# An antibody Fv against a DUF937 domain-containing protein

The target was a DUF937 domain-containing protein from Acetobacteraceae.

Target sequence: MGLFNGISGLISGLAEGQPAGSLAEALEGSGISLSDLTQTLRQSDLGPHVASWLGAGENLPVSVEDVRQALGDPLVERIAAQFGIDTSAAAQLLAQHLPAAVSQAAPGDETTDDE

Starting Fv (heavy chain H: and light chain L:, each numbered sequentially): VH: QVQLPESGPRLVKPSETLSLTCSVSGESVNNETKIWTWIRQHPGKGLEWIGNIILGEVTLYSPSLKTRLTISIDTSKNQFYLRLNSATAADTAVYYCARMGWDRISRRGLYFFMDVWGQGTTVTVSS VL: DIVMTQSPLSLPVTPGEPASISCRSSQSLVDDDGNNYFDWYLQKPGQSPQLLIYLASKRASGVPDRFSGSGSGTYFTLKISRVEAEDVGVYYCMQTWEGHQTFGQGTKVEIK

A model of the two together, with the target as the first chain:
């Protein structure tokens, strides 16, 4: 298993301008889907944030601490293990990329409309 | 051309914090496809990896230094930093910052290597 | 930790002659696709290190073709087909298999 194997795919996707699909792919081996994360966040104090990400307006940002509280330490630890980084780093990565990833993967819309 | 000059105090007292700056020019430090790295070289010895910062805020640290080590980025100044708490004489070294670029080895796989290095700065930890 | 062991540690050379440096890792560095997570760096006198070879055998940009790397798994070789005076310095192998990277002890190449 080479260095950055779990996170190399995320970096590759950012280089190709595909941040949402990259996070979903990075999670694939963990048994945690992006929709699972979205639902967990939706049921948390971040519900309004998720609503903004799924809506047409601008995405509300989240803090690292908000993500840790909403997902809980066991889930963040499992994601961190999948990425090959520590839990603080995983929470930072999720806070940074989840809003765009959830927005791009909005339920019931598998493709972007070309208007 | 990308350049990575290091700067900071050349003399640090024992138990104080060793703090260094890497000033990046020719590229944004916020380029999330690159990895920003600290390496050191003890007197008369070889190279030792200290740590990386990736994706703007995600840090990986050498296990032997992890409890004392912080690496951070300031995108507004286009710099990244090394802080090493509780310095001892064993921390005397030349410190380098480096960039890891990449080459693609599969559809999803990247291979990273230190393709750009700073000039190095000597830090002495002494009374 | 993966231990990287270089041989020789000191290599006096005559310009125009070939030179060879070896590096052995305590663990295999090759993945299922045949990629070797192994690099060579050169530190010339008074300079910062520079990348020579990555993926065991690929020359970095600007590196002359007299430098070649080979090997797989646990044993790797750097060859200089005809040494030039500018090739003096300390050569380091490095593994990138694990999250905490490690270097060999270095091989000092100098003119006889």
């Amino acid at each position: 298993m080479g260095l950055f194997n779990g996170i190399s795919g995320l970096i590759s996707g950012l280089a190709e301008g595909q941040p949402a699909g990259s996070l979903a792919e990075a999670l694939e081996g963990s048994g945690i889907s992006l929709s699972d994360l979205t639902q967990t966040l939706r049921q948390s104090d971040l519900g309004p944030h998720v609503a903004s990400w799924l809506g047409a307006g601008e995405n509300l940002p989240v803090s690292v601490e908000d993500v840790r509280q909403a997902l809980g330490d066991p889930l963040v630890e499992r994601i961190a293990a999948q990425f090959g980084i520590d839990t603080s780093a995983a929470a930072q990565l999720l806070a940074q990329h989840l809003p765009a990833a959830v927005s791009q993967a909005a339920p019931g819309d598998e493709t972007t409309d070309d208007e | 051309q990308v350049q990575l000059p290091e700067s900071g105090p050349r003399l640090v007292k024992p138990s104080e914090t060793l703090s260094l700056t890497c000033s990046v020019s020719g590229e944004s430090v916020n380029n999330e496809t690159k990895i920003w790295t600290w390496i050191r070289q003890h007197p008369g010895k070889g190279l030792e990896w200290i740590g990386n910062i990736i994706l703007g805020e995600v840090t990986l640290y050498s296990p032997s230094l992890k409890t004392r080590l912080t690496i951070s980025i300031d995108t507004s100044k286009n710099q990244f930093y090394l802080r090493l708490n509780s310095a001892t004489a064993a921390d005397t070294a030349v410190y380098y910052c480096a960039r890891m670029g990449w080459d693609r080895i599969s559809r999803r796989g990247l291979y990273f290597f230190m393709d750009v290095w700073g000039q190095g700065t000597t830090v002495t930890v002494s009374s | 930790d993966i231990v990287m062991t270089q041989s020789p540690l000191s290599l006096p050379v005559t310009p125009g002659e070939p030179a060879s440096i070896s590096c052995r890792s305590s663990q295999s560095l090759v993945d299922d696709d045949g990629n070797n997570y192994f690099d060579w760096y050169l530190q010339k006198p008074g300079q910062s290190p520079q990348l020579l070879i990555y993926l065991a055998s690929k020359r970095a940009s600007g590196v002359p073709d007299r430098f070649s790397g080979s090997g797989s798994g646990t044993y790797f070789t750097l060859k200089i087909s005809r040494v030039e005076a500018e090739d003096v310095g300390v050569y380091y192998c490095m593994q990138t298999w694990e999250g905490h990277q490690t270097f060999g002890q270095g091989t000092k190449v100098e003119i006889k």

All structures and effects on binding were computed from a model's assessment of the interface, and none was measured.

## Around the target's first helix

Following H:Leu55Ser + H:Phe112Leu, the target was predicted to be bound far worse than by the starting design, the initial reference. H:Leu55 had packed against target Ile11 and Leu93, with a backbone hydrogen bond to Gln96, while H:Phe112 had covered target Phe4 and Ile11. The variant could not be placed reliably. Shrinking both side chains probably exposed hydrophobic surface, though their separate costs were unknown.

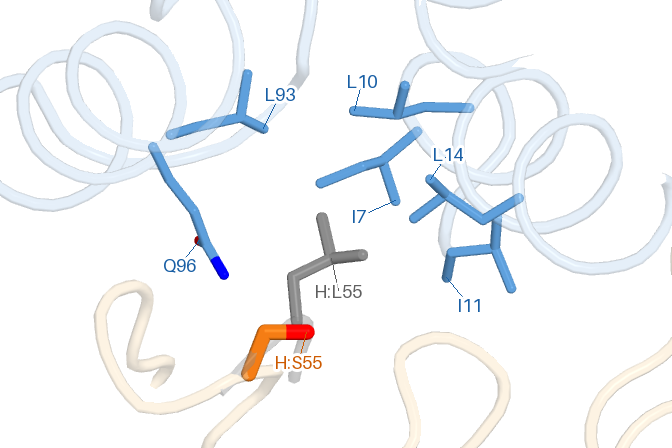
H:Leu55Ser laid onto the earlier pose near target Ile11, Leu93 and Gln96, with the old side chain gray, the new one orange and target residues blue. Each close-up shows one of several predicted models, with close polar atoms joined by dashes; the description keeps to bonds found in a majority of the models.

In the calculations, H:Ile35Val appeared to be neutral. Valine, one carbon shorter, still lay against target Phe4, suggesting that either branched side chain could serve. Elsewhere, H:Arg108 gained a backbone hydrogen bond with target Gly9 and L:Thr96 settled against target Leu3, without evident benefit. The reference was unchanged.

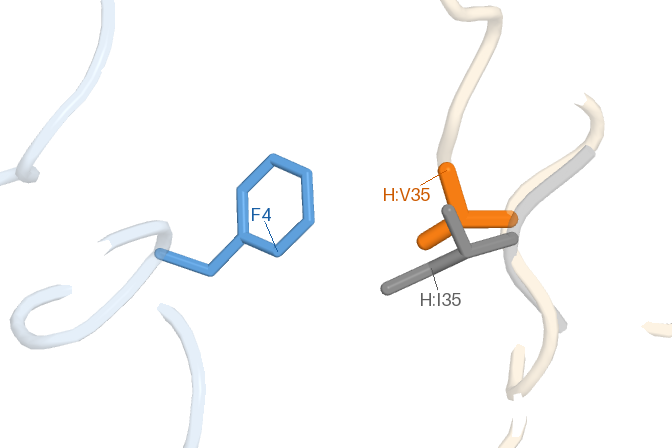
H:Ile35Val beside target Phe4.

Per the model, binding after H:Leu110Asn + L:Thr96Asp moved sharply downward, and no dependable pose emerged. H:Leu110 had rested on target Ser12 and made a backbone hydrogen bond to Ser8, whereas L:Thr96 had only grazed target Leu3. Losing the leucine's nonpolar surface could have been responsible, as could setting a charge beside target Leu3. Neither edit was kept.

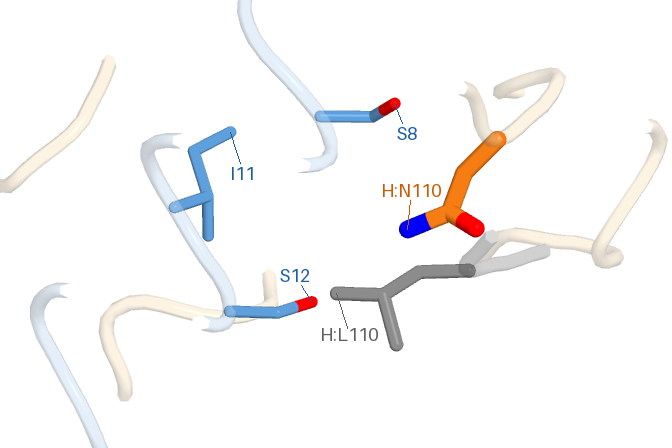
H:Leu110Asn with target Ser8, Ile11 and Ser12.

There was reason to expect that H:Val58Asp + L:Thr96Leu made binding much weaker, and the pair was dropped. H:Val58 had packed on target Ala89 and Leu93, where a carboxylate would shed water with little compensation. The larger L:Leu96 might also have crowded target Leu3. Without a trustworthy pose, both explanations remained conjecture.

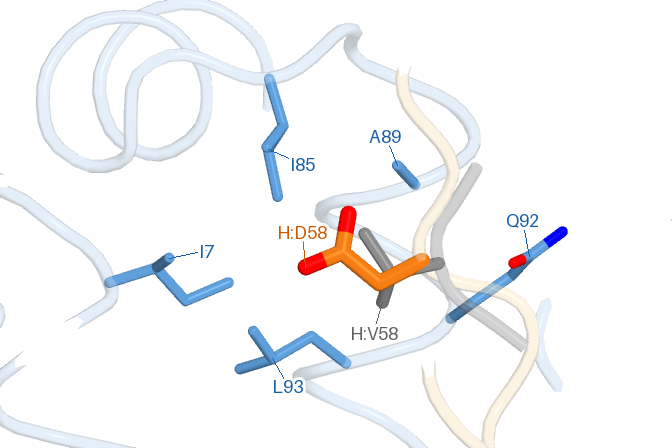
H:Val58Asp laid onto the earlier pose near target Ala89, Gln92 and Leu93.

The modelled interface after H:Ile54Val + H:Arg104Gly was plausibly far less stable, and its geometry was uncertain. H:Ile54 had touched target Ile7, and H:Arg104 had hydrogen-bonded to target Ser12. Valine offered less reach, while glycine removed the bonding side chain and may have loosened CDR-H3. The starting design remained the reference.

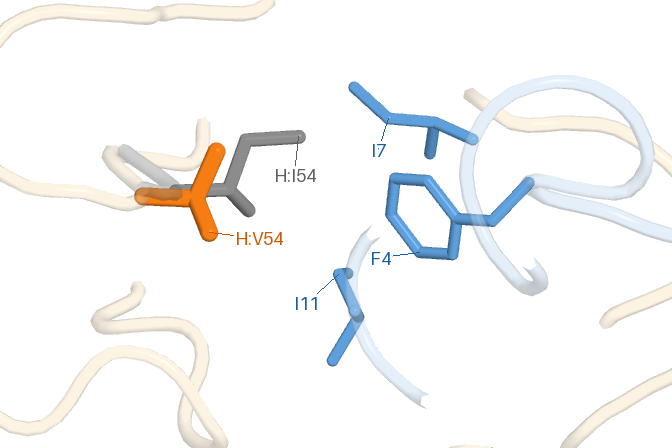
H:Ile54Val laid onto the earlier pose near target Phe4, Ile7 and Ile11.

## The Ile85 loop and the Phe4 patch

With H:Arg108Lys + L:Gly99Trp, the binder was predicted to hold the target more avidly, and this design became the reference. H:Lys108 preserved the arginine's salt bridge with target Glu25 and added backbone hydrogen bonds to Ser8 and Gly9. L:Gly99 had scarcely reached target Leu3, but the tryptophan spread over target Ile85 and Asp86, and H:Leu60 also came against Asp86.

Burying new surface under an indole ring was a plausible source of the gain, although neither edit was tested alone. There were losses too, as H:Ile54 left target Ile7 and L:Trp97 exchanged packing on target Gly2 for a backbone hydrogen bond with it.

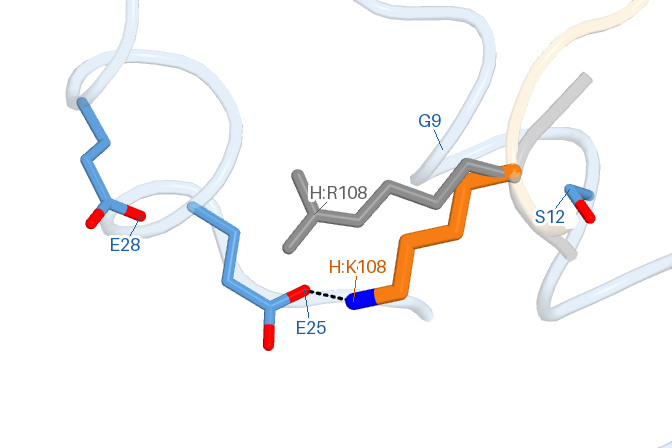
H:Arg108Lys with target Gly9, Ser12, Glu25 and Glu28.

Following H:Ile54Phe, the target was expected to be bound better than by the reference. In that reference, this CDR-H2 isoleucine packed only on target Phe4. Phenylalanine spanned both Phe4 and Ile7, and neighbouring H:Leu55 gained contact with target Leu10. The broad ring apparently filled this hydrophobic patch more completely. The edit was carried forward, and because it came alone, the gain could be assigned to it.

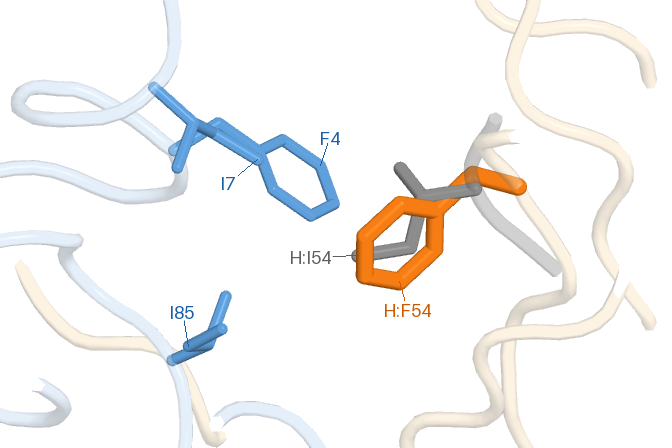
H:Ile54Phe with target Phe4, Ile7 and Ile85.

In the calculations, H:Phe54Leu appeared to compromise binding. Leucine kept the contact with target Phe4 but lost Ile7, and H:Leu55 came away from target Leu10 and Ile11. Since both isoleucine and leucine fell short of phenylalanine, the patch seemed to reward the size or flat shape of a ring beyond hydrophobicity alone. H:Phe54 stayed.

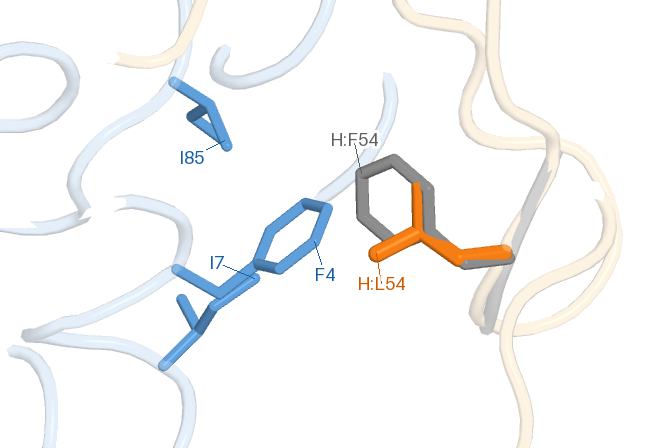
H:Phe54Leu with target Phe4, Ile7 and Ile85.

## The faces of the two helices

Per the model, binding after H:Val58Asn + H:Leu110Tyr fell far below that of the reference, with no credible pose. H:Val58 had nestled against target Ala89, Gln92 and Leu93, and H:Leu110 against target Ser8, Ile11 and Ser12. Asparagine may have been too polar for the first site, or tyrosine too bulky for the second. Both edits were discarded.

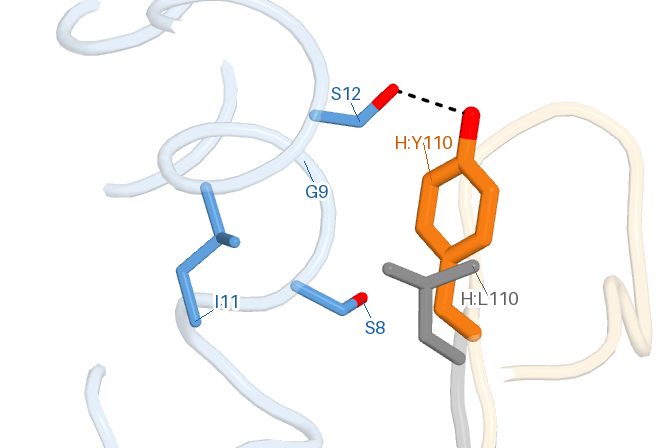
H:Leu110Tyr with target Ser8, Gly9, Ile11 and Ser12.

There was reason to expect much weaker binding from H:Ile35Trp + L:Glu98Leu, which was also set aside. H:Ile35 had abutted target Phe4, while L:Glu98 had only brushed target Leu3. The complex could not be modelled with confidence. A site that accepted isoleucine and valine may have lacked room for tryptophan, though the light-chain edit could have contributed.

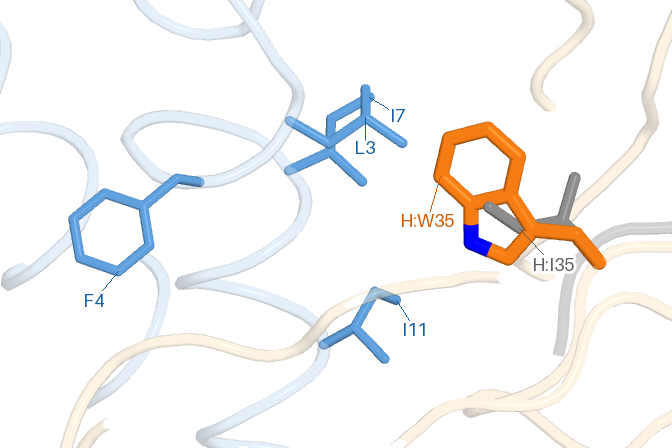
H:Ile35Trp with target Leu3, Phe4, Ile7 and Ile11.

The modelled interface after H:Val58Thr + H:Thr59Val was plausibly less stable, so the reference stood. H:Thr58 retained target Ala89 and hydrogen-bonded to Gln96, but gave up the valine's packing on Gln92 and Leu93. H:Val59 kept a backbone hydrogen bond to target Gln92 while losing the one made by the threonine hydroxyl. Although the exchange nearly preserved shape, it seemed to put polar and nonpolar groups in less suitable places.

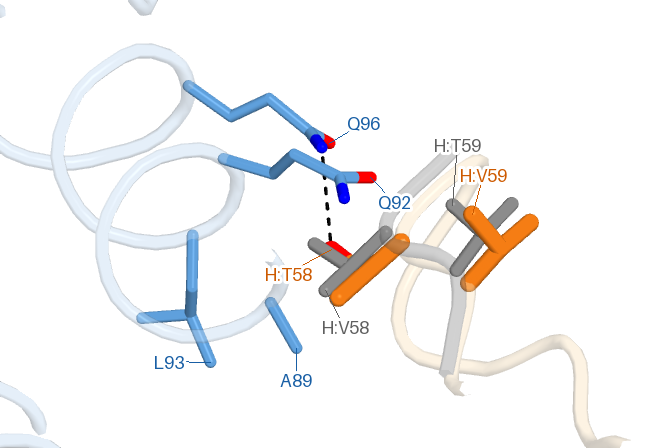
H:Val58Thr + H:Thr59Val with target Ala89, Gln92, Leu93 and Gln96.

With H:Leu60Glu + L:Glu98Tyr, the binder was predicted to bind about as before, and the pair was not adopted. H:Glu60 lost the leucine's contact with target Phe4 but still packed on Ile85 and Asp86, reached Ala89 and hydrogen-bonded to the Asp86 backbone. L:Tyr98 remained as marginal to target Leu3 as the glutamate had been. Elsewhere, H:Met100 gained target Leu3, while H:Glu32, H:Leu55 and L:Tyr37 lost contacts with target Leu14, Ile11 and Asn5, respectively. Gains and losses may have cancelled.

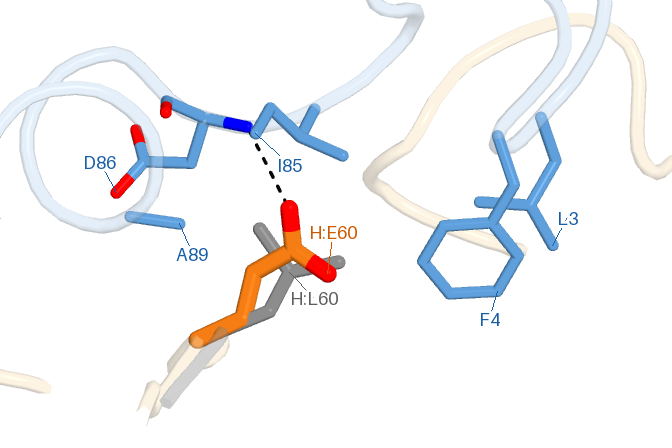
H:Leu60Glu with target Phe4, Ile85, Asp86 and Ala89.

## The target's N-terminus and the rim

Following L:Tyr37Arg + L:Trp97Tyr, the target was predicted to be bound better, and the design became the reference. L:Arg37 packed on target Gly2 as the tyrosine had, but hydrogen-bonded to the Leu3 backbone instead of Asn5. L:Tyr97 kept the backbone hydrogen bond with target Gly2 and relinquished the tryptophan's packing on Met1. H:Met100 gained target Phe4, while H:Glu32 eased off target Leu14. Arginine is a good donor to exposed carbonyls, which may have suited this loop, but the gain belonged to the pair.

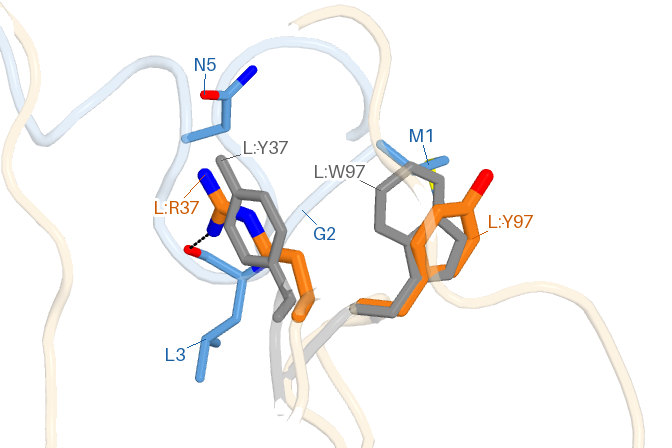
L:Tyr37Arg + L:Trp97Tyr with target Met1, Gly2, Leu3 and Asn5.

In the calculations, H:Phe54Asp + L:Asp31Asn appeared to compromise binding severely, leaving no reliable pose, and was not retained. L:Asp31 had made only a glancing contact with target Met1. The likelier cause was replacing the ring on target Phe4 and Ile7 with a small, charged group, consistent with the preference already seen at H:54.

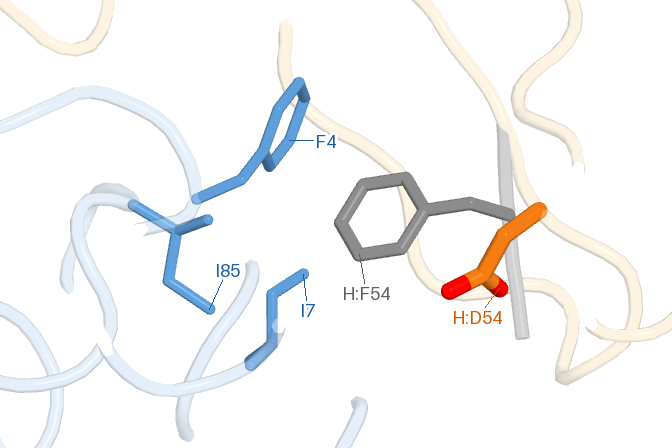
H:Phe54Asp laid onto the earlier pose near target Phe4, Ile7 and Ile85.

Per the model, binding after H:Glu32Asn + H:Leu55Pro moved steeply downward, and the placement was uncertain. H:Glu32 had merely skirted target Ile11, Leu14 and His97. H:Leu55 had packed on target Leu10 and Ile11, with a backbone hydrogen bond to His97. Proline, which has little reach and no amide hydrogen, could have disturbed these contacts, though the H:32 edit might also have mattered. The reference was unchanged.

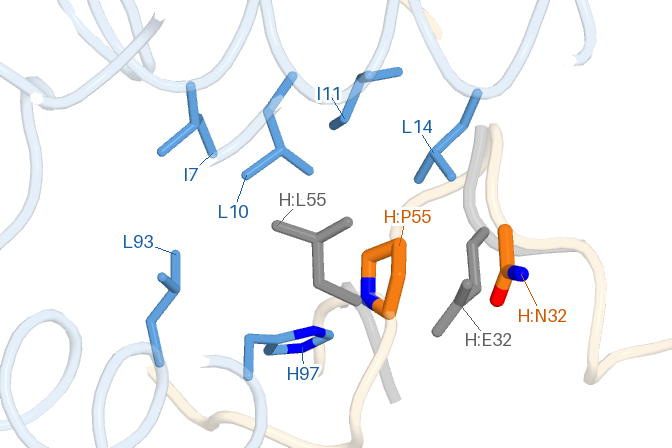
H:Glu32Asn + H:Leu55Pro laid onto the earlier pose near target Leu10, Ile11, Leu14 and His97.

There was reason to expect that H:Glu57Tyr + H:Arg104Lys made binding much weaker, and neither edit was kept. H:Tyr57 packed on and hydrogen-bonded to target Gln96, replacing the glutamate's backbone bond. H:Lys104 hardly reached target Glu16, whereas arginine had formed a salt bridge there and a hydrogen bond to Ser12. H:Leu55 also lost target Ile11 and His97. Positive charge alone seemed insufficient at H:104, although the tyrosine could have caused harm by shifting CDR-H2.

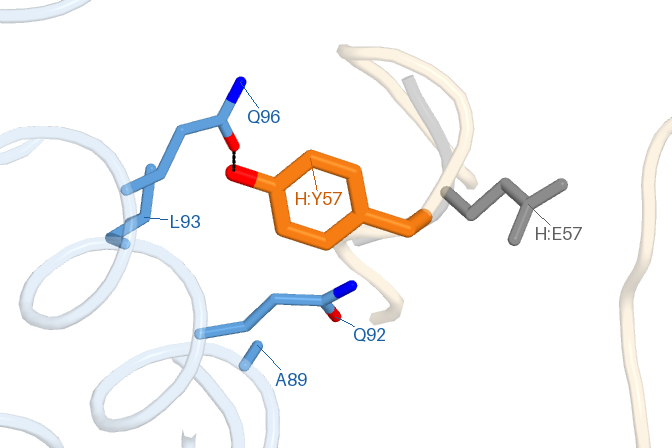
H:Glu57Tyr near target Gln92, Leu93 and Gln96, with the old binder laid onto the new pose.

The modelled interface after H:Glu32Asp + L:Asp31Ser was plausibly far less stable, with no convincing pose, and the reference stood. H:Glu32 had lain at the fringe of target Ile11, Leu14 and His97, and L:Asp31 at the fringe of target Met1. Such faint contacts did not explain so large a loss.

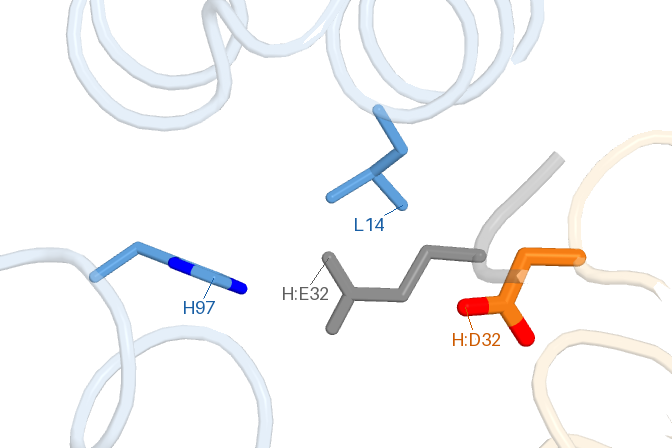
H:Glu32Asp with target Leu14 and His97.

## The interface as a whole

The best design carried H:Ile54Phe + H:Arg108Lys + L:Tyr37Arg + L:Trp97Tyr + L:Gly99Trp. It was predicted to bind far better than the starting Fv, with a confidently modelled interface.

Final sequence: VH: QVQLPESGPRLVKPSETLSLTCSVSGESVNNETKIWTWIRQHPGKGLEWIGNIFLGEVTLYSPSLKTRLTISIDTSKNQFYLRLNSATAADTAVYYCARMGWDRISRKGLYFFMDVWGQGTTVTVSS VL: DIVMTQSPLSLPVTPGEPASISCRSSQSLVDDDGNNRFDWYLQKPGQSPQLLIYLASKRASGVPDRFSGSGSGTYFTLKISRVEAEDVGVYYCMQTYEWHQTFGQGTKVEIK

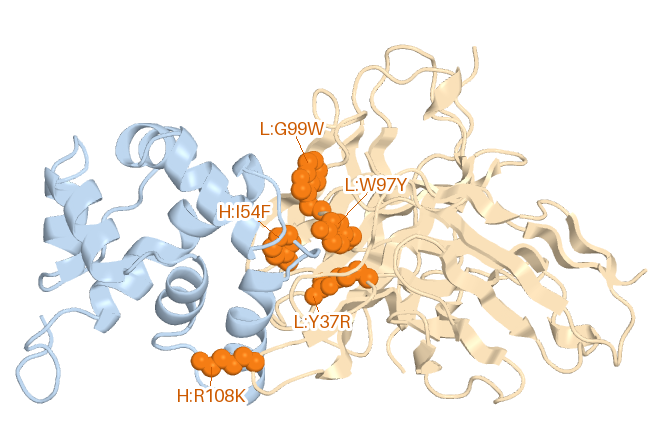
The whole final complex, with the target pale blue, the binder pale orange and side chains differing from the start as orange spheres.

The predictions favored close nonpolar coverage of target Phe4, Ile7, Leu10 and Ile11. The clearest preference was for phenylalanine at H:54, supported by a compact branched residue at H:35, leucines at H:55 and H:110, and phenylalanine at H:112. On the other helix, they favored H:Val58 against target Ala89 and Leu93, with the H:Thr59 hydroxyl bonding to Gln92.

Around this core, the favored design placed H:Arg104 at target Ser12 and Glu16, a positive side chain at H:108 near target Glu25, and L:Trp99 over target Ile85 and Asp86. L:Arg37 and L:Tyr97 engaged the backbone of the target's N-terminus. Apart from H:54 and H:35, these preferences rested on paired edits.

The predictions argued against shrinking the ring at H:54, adding polarity or proline to the hydrophobic core, introducing bulky rings at H:35 or H:110, and replacing H:Arg104. H:60 appeared more tolerant, but even lightly engaged residues such as H:Glu32 and L:Asp31 could not be assumed free to change.